Target, regulatory protein RecX from Ligilactobacillus agilis: MQGDARKGAIEEYAARQSAYARQEERVKTIKGLVKLNFTKEQIIDFLTQNLNLSQQEADNAYNQAMATA

Starting nanobody, numbered sequentially along the chain: QVQLQESGGGLVQAGGSLRLSCTVSGRISSNAIIGWFRQAAGKGREFVAAMFWDDDKAYHTDSVKGRFTISKDSAKNTMYLQMNSLKPEDTAVYYCAHILQYRYGGRRKAYFNWGQGTQVTVSS

A model of the two together, with the target as the first chain:
């Protein structure tokens, strides 16, 4: 029933690389909105409404962006 | 109701320049923000530059600072993005956004209106 373990590992690696790329894009956007004086709530609204993040994903992306200064 | 029309995209060689335009039809509130976002193939939409409609302060993402300049012509209800020293990594669909901040139930919210996008392709 389980597929090729090598294929699964390759797919997991590709998914992790896509997630890193998406977070880098999110950081640029979040910092830009902060420079425009958007509040956290307004930035979360952007992430959920326009980038289709869940509330939890949006909170995580925001916190990670602000941690990288 | 605000409607946006982008223009000015195209194919250009690396090192070249393009000027994007975003004309806003309808009333633009004094507290509106007009800006540019871009989306490369397979990636998410990311902030490029924006400015408040009621003043001249502009904000650019770090990767375009010094190369891209956002400006406006209030008489024409038009926002511009001058893109110089273009690089292949600037290749993307560029979207104009009109952003209106408002309050609802004591909370501060933002509403994004998007244009349909204009393709910019930078060849090496």
């Amino acid at each position: 029933m389980q597929g090729d373990a090598r294929k699964g590992a390759i797919e997991e690696y590709a998914a992790r690389q896509s997630a890193y790329a998406r977070q880098e894009e999110r950081v640029k956007t979040i910092k830009g909105l902060v420079k425009l004086n958007f509040t956290k709530e307004q930035i979360i609204d952007f992430l959920t409404q326009n980038l289709n993040l869940s509330q939890q994903e949006a909170d995580n992306a925001y916190n990670q962006a602000m941690a990288t200064a | 109701q605000v409607q946006l029309q982008e223009s000015g995209g195209g194919l250009v060689q690396a090192g070249g320049s393009l000027r994007l335009s975003c004309t806003v039809s309808g009333r633009i509130s004094s507290n509106a923000i007009i800006g540019w976002f871009r989306q490369a193939a397979g990636k998410g939409r990311e902030f490029v530059a924006a400015m408040f409609w009621d003043d001249d302060k502009a904000y650019h993402t770090d990767s375009v600072k010094g190369r891209f300049t956002i400006s406006k012509d209030s008489a024409k209800n038009t926002m511009y993005l001058q893109m110089n020293s273009l690089k292949p990594e600037d290749t993307a669909v560029y979207y104009c956004a009109h952003i209106l901040q408002y309050r609802y139930g004591g909370r501060r919210k933002a509403y994004f209106n998007w244009g349909q996008g204009t393709q910019v392709t930078v060849s090496s």

All structures and binding outcomes here are computer predictions rather than measurements.

## Design 1: F112L

With F112L, the binder is predicted to grip RecX worse. In the starting design, CDR3 residue F112 rests against the target's F38, F46 and N50. Leucine keeps the hydrophobic character but gives up the flat ring, which may fit those neighbors better. The variant cannot be placed reliably on the target, so its new contacts are unknown, and the starting design remains the current lead.

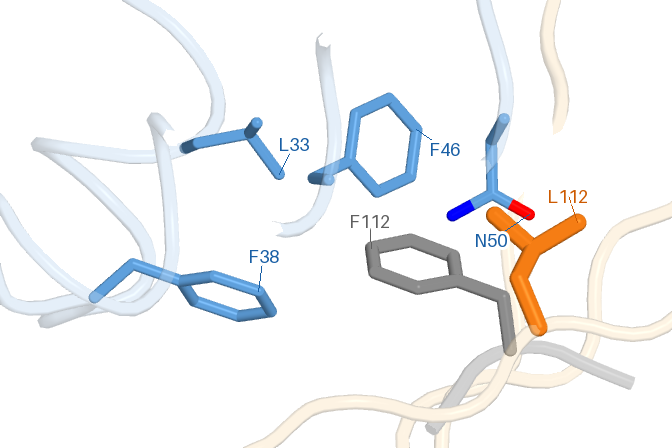
F112L is shown near target L33, F38, F46 and N50, with the old side chain gray, the new one orange and the target's residues blue. Throughout, dashed lines are the polar contacts of just the one model drawn; the text follows the consensus of the predictions, so the two can differ.

## Design 2: F52W and K109V

With F52W and K109V introduced, predicted affinity falls. F52, in CDR2, lies against target L36, while K109, in CDR3, forms a salt bridge with target D45 and a backbone hydrogen bond to Q42. Tryptophan needs more room and valine has no charge, but without a dependable model of the complex neither can be singled out. Both are dropped.

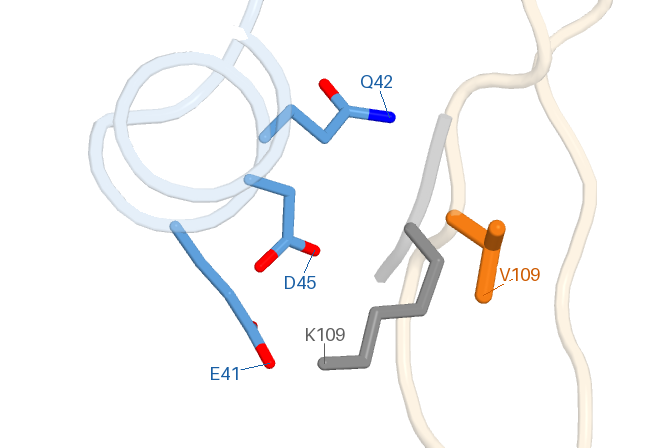
K109V is shown with target E41, Q42 and D45.

## Design 3: F112Y

Here F112Y is evaluated, and the result is a looser predicted binder than the current lead. Tyrosine adds only a hydroxyl, which may be awkward to accommodate beside the target's F38 and F46. No trustworthy binding arrangement emerges to check that idea, and F112 stays.

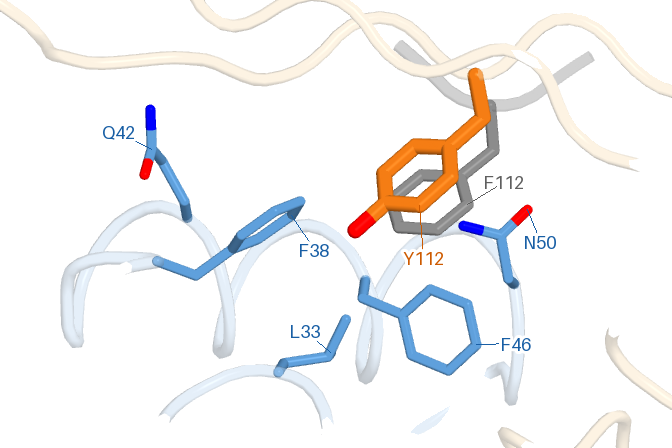
F112Y is shown among target L33, F38, Q42, F46 and N50.

## Design 4: K109T

With K109T, the binder is expected to hold the target about as well as before. Threonine keeps the hydrogen bond to target Q42, which uses the binder's backbone, but loses the salt bridge to D45. The binder's R107 now pairs with D45, plausibly making up the difference. The swap is not kept.

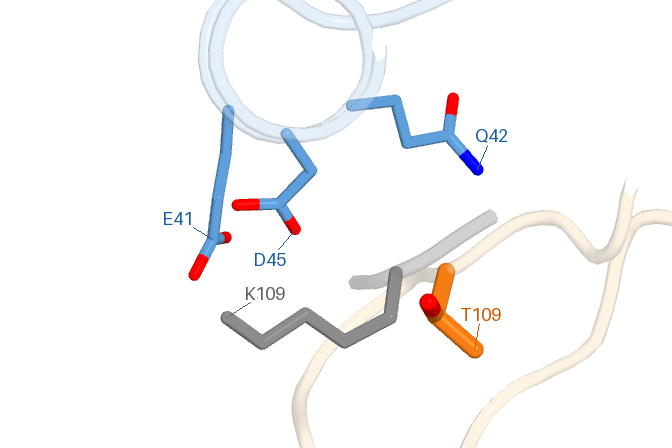
K109T is shown beside target E41, Q42 and D45.

## Design 5: A50P and K109L

Once A50P and K109L are introduced, computed affinity drops. A50, in CDR2, touches target L36, and proline could strain the backbone there. Leucine at 109 cannot pair with the target's D45, although threonine showed that this charge can be spared. The binding geometry is too uncertain to separate the two effects, and neither swap is retained.

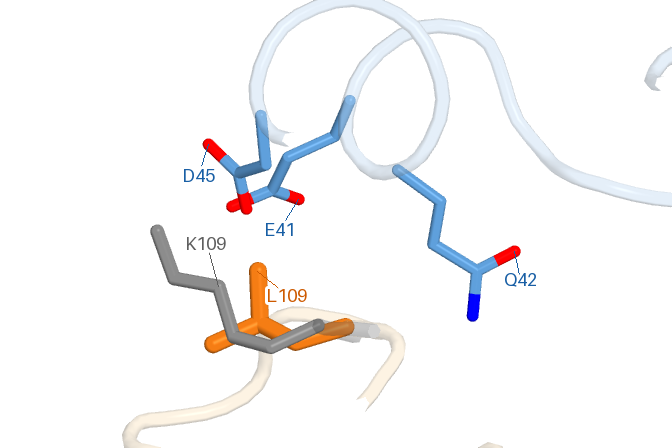
K109L is shown near target E41, Q42 and D45.

## Design 6: F52H and Y59T

This design tests F52H with Y59T, both in CDR2, and is predicted to bind more tightly than the current lead. Where F52 only leaned on target L36, histidine makes a hydrogen bond to that residue's backbone. T59 preserves tyrosine's contacts with target K35 and L36 using a much smaller side chain. The new bond may help, but the credit belongs to the pair, and both enter the current lead.

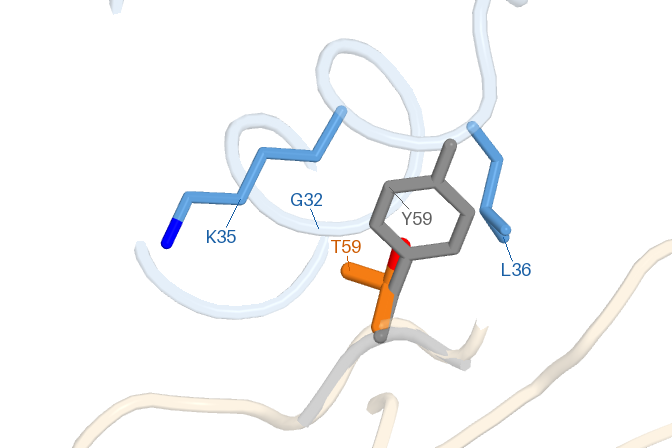
Y59T is shown with target G32, K35 and L36.

## Design 7: I33H and R108E

With I33H and R108E, the modelled grip is about the same. In CDR1, I33 touches target L36 and F38, whereas histidine reaches only L36. In CDR3, R108 merely grazes target T39, E41 and Q42, while glutamate settles against all three and adds a backbone hydrogen bond to E41. However, the binder loses H52's bond to L36 and R107's contact and salt bridge with E41. Gains and losses may cancel, and the current lead stands.

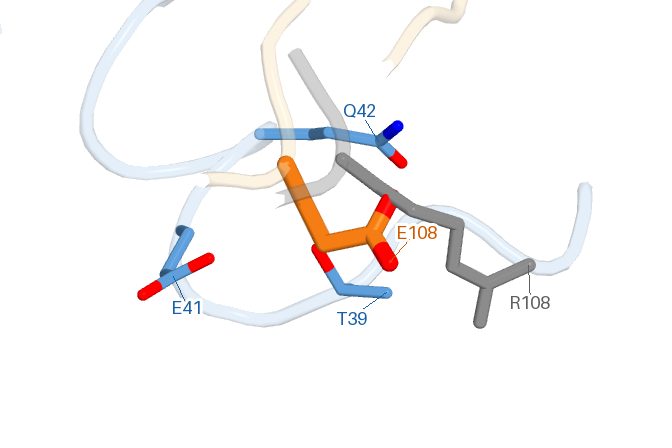
R108E is shown beside target T39, E41 and Q42.

## Design 8: R108Y

With R108Y introduced, predicted affinity holds steady. Tyrosine makes fuller contact with target T39 and Q42 than arginine does, and its backbone bonds to E41. Positive, negative and aromatic side chains have now appeared here in comparable designs, suggesting a tolerant position. R108 is retained.

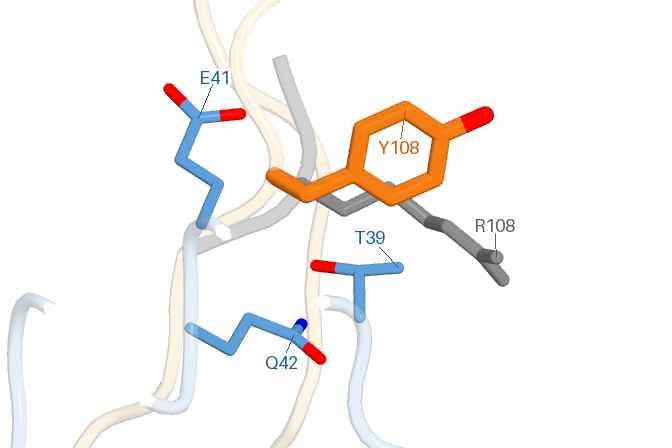
R108Y is shown against target T39, E41 and Q42.

## Design 9: T59H and F112Y

T59H and F112Y are evaluated together and give a weaker predicted binder than the current lead. H59 keeps contact with target L36 but loses K35. Y112 retains the target's F38 and F46, adds N50 and hydrogen bonds to the backbone of Q42. The binder's K65 also approaches the like-charged target K35. Tyrosine's extra contacts do not secure a gain, in keeping with Design 3, though H59 may contribute to the decline. Both swaps are discarded.

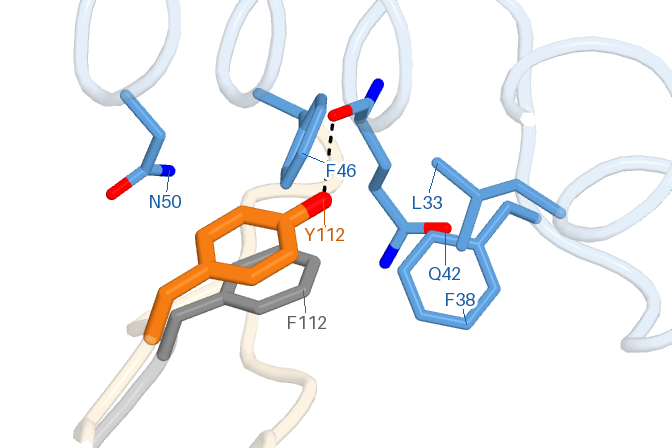
F112Y is shown with target L33, F38, Q42, F46 and N50.

## Design 10: I33F and I99Y

With I33F and I99Y, the binder is predicted to grip far worse. Both isoleucines, in CDR1 and CDR3 respectively, touch target F38, and I33 also meets L36. Two large rings may overcrowd this hydrophobic patch, but no reliable complex is available to confirm it or to blame either one. Neither is carried forward.

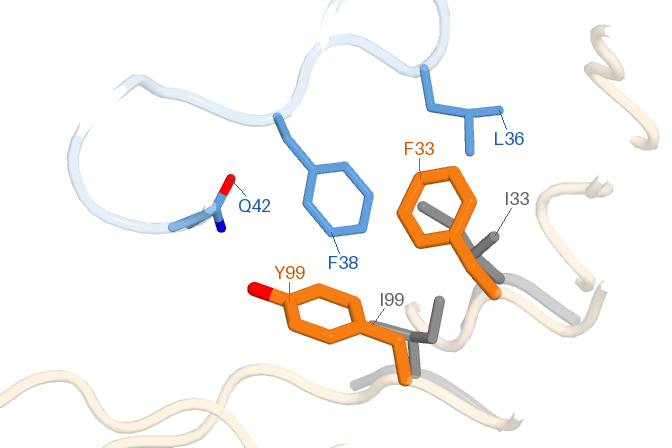
I33F and I99Y are shown around target L36, F38 and Q42.

## Design 11: Q101R

After Q101R, computed affinity is essentially unchanged. Glutamine in this CDR3 position hydrogen bonds to target Q42. The longer arginine instead bonds to the backbone of target N37 and lies along F38 and Q42. Meanwhile, the binder's R107 loses its close fit against target E41, and its K65 nears target K35. The trade appears even, and Q101 stays.

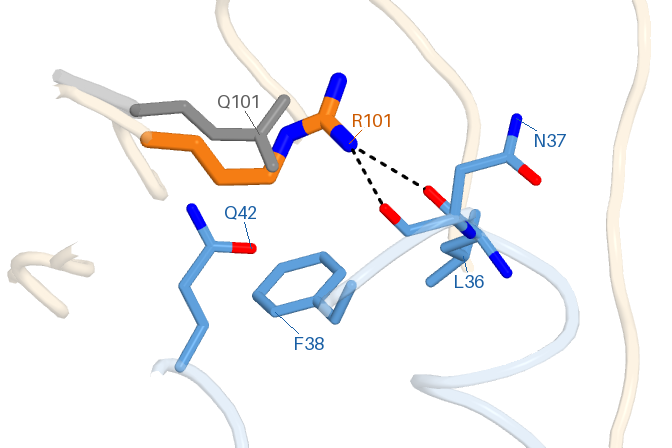
Q101R is shown near target L36, N37, F38 and Q42.

## Design 12: T59M

T59M is the swap under evaluation, and it yields a looser predicted binder than the current lead. Methionine touches target K35 and L36 just as threonine does, and a potentially repulsive approach between binder E46 and target E25 disappears. These contacts do not explain the decline. T59 is kept.

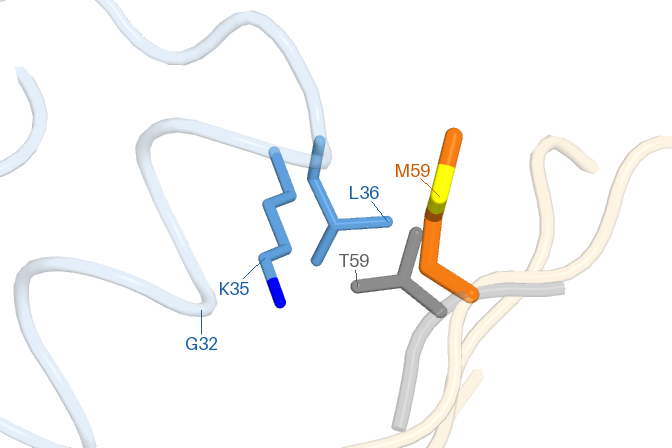
T59M is shown beside target G32, K35 and L36.

## Design 13: H52Y and L100A

With H52Y and L100A, the expected grip stays about level. Tyrosine maintains histidine's hydrogen bond to the backbone of target L36, suggesting that either polar ring can do this job. At CDR3 position 100, neither leucine nor alanine touches the target consistently. The current lead is unchanged.

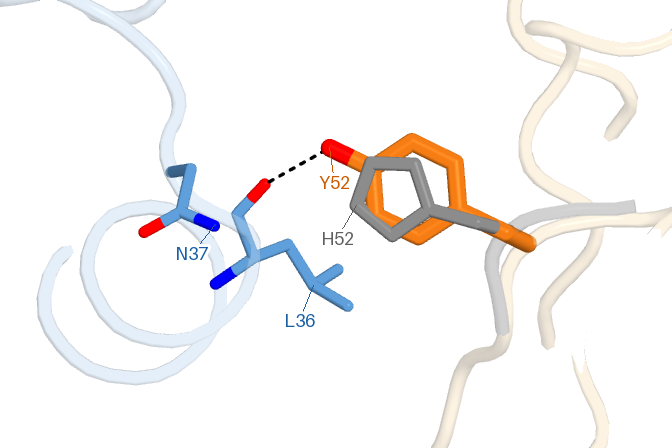
H52Y is shown with target L36 and N37.

## Design 14: R107S and F112I

With R107S and F112I introduced into CDR3, modelled affinity falls. The short, neutral serine gives up arginine's salt bridge and only brushes target E41. I112 keeps target F46 but loses F38. The binder's K109 and A110 also lose their hold on target Q42, and its K65 nears target K35. The loop seems to loosen, though either swap could be responsible, and both are set aside.

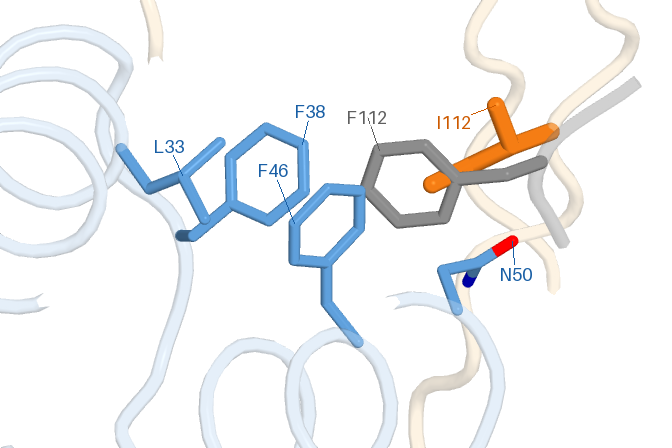
F112I is shown among target L33, F38, F46 and N50.

## Design 15: F112T

This design evaluates F112T and is predicted to bind far more tightly than the current lead. Threonine keeps contact with target F46 and gives up F38. In the binder's framework, E46 gains contact with target K28, K43 leaves target E25, and K65 approaches target K35.

These changes do not readily explain so large a gain. A small polar side chain may let the binder seat differently, but simply removing the ring seems insufficient, since the leucine and isoleucine designs fared worse, albeit alongside different residues elsewhere. F112T joins the current lead.

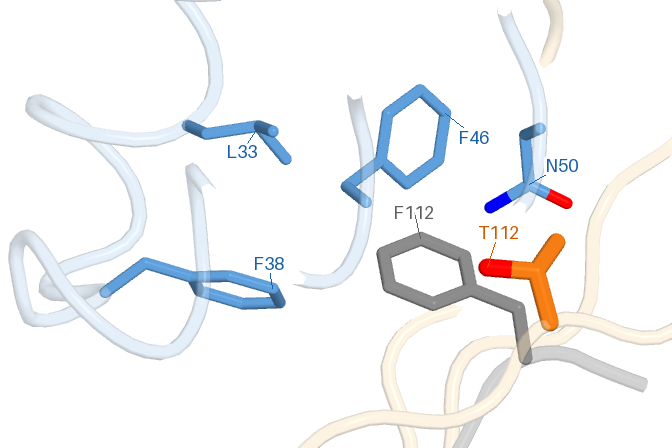
F112T is shown near target L33, F38, F46 and N50.

## Design 16: I33V

With I33V, the binder is predicted to grip better. Valine, one carbon shorter, keeps target F38 and releases L36. Elsewhere, binder K57 gains a hydrogen bond to target N37, binder T59 reaches target G32, and binder I99 reaches target F46, although R107 loses its salt bridge to target E41. Trimming the side chain may let the surrounding loops settle closer, which fits the lack of improvement in designs carrying histidine or phenylalanine here. The swap is kept.

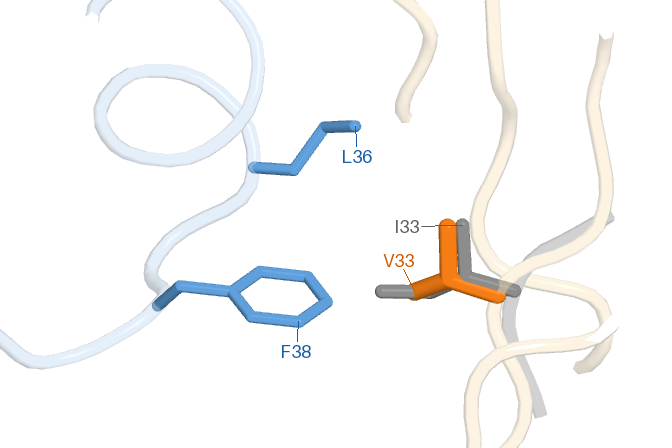
I33V is shown beside target L36 and F38.

## The resulting binder

The best design overall combines I33V, F52H, Y59T and F112T, and is predicted to bind far better than the starting nanobody, with a confidently modelled interface.

Final sequence: QVQLQESGGGLVQAGGSLRLSCTVSGRISSNAVIGWFRQAAGKGREFVAAMHWDDDKATHTDSVKGRFTISKDSAKNTMYLQMNSLKPEDTAVYYCAHILQYRYGGRRKAYTNWGQGTQVTVSS

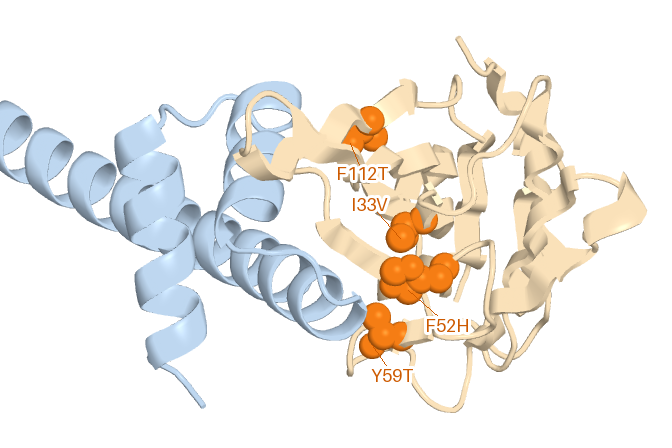
The whole final complex is shown with the target pale blue, the binder pale orange and the side chains that differ from the start as orange spheres.

## What RecX wants from a binder

The predictions favor compact side chains around the target's hydrophobic L36, F38 and F46. On the binder, that means valine at 33 and isoleucine at 99 against F38, threonine at 59 beside L36, and a polar ring at 52 that can bond to L36's backbone. Threonine at 112 brings the largest gain, and in the final model it both touches target F46 and hydrogen bonds to N50.

The unaltered framework supports these positions, with binder F37, F47 and W114 covering target T29, L36 and F46, and binder E46 forming a salt bridge with target K28. CDR3 residues 108 to 110 hold the target's E41, Q42, D45 and Q49, with several hydrogen bonds made through the binder's backbone. This may be why 108 tolerates varied side chains and 109 accepts threonine.

The predictions argue against large rings at 33 and 99 together, methionine at 59, and leucine or tyrosine at 112. They also caution against adding contacts for their own sake, since larger side chains that touch more of RecX repeatedly bring no predicted gain.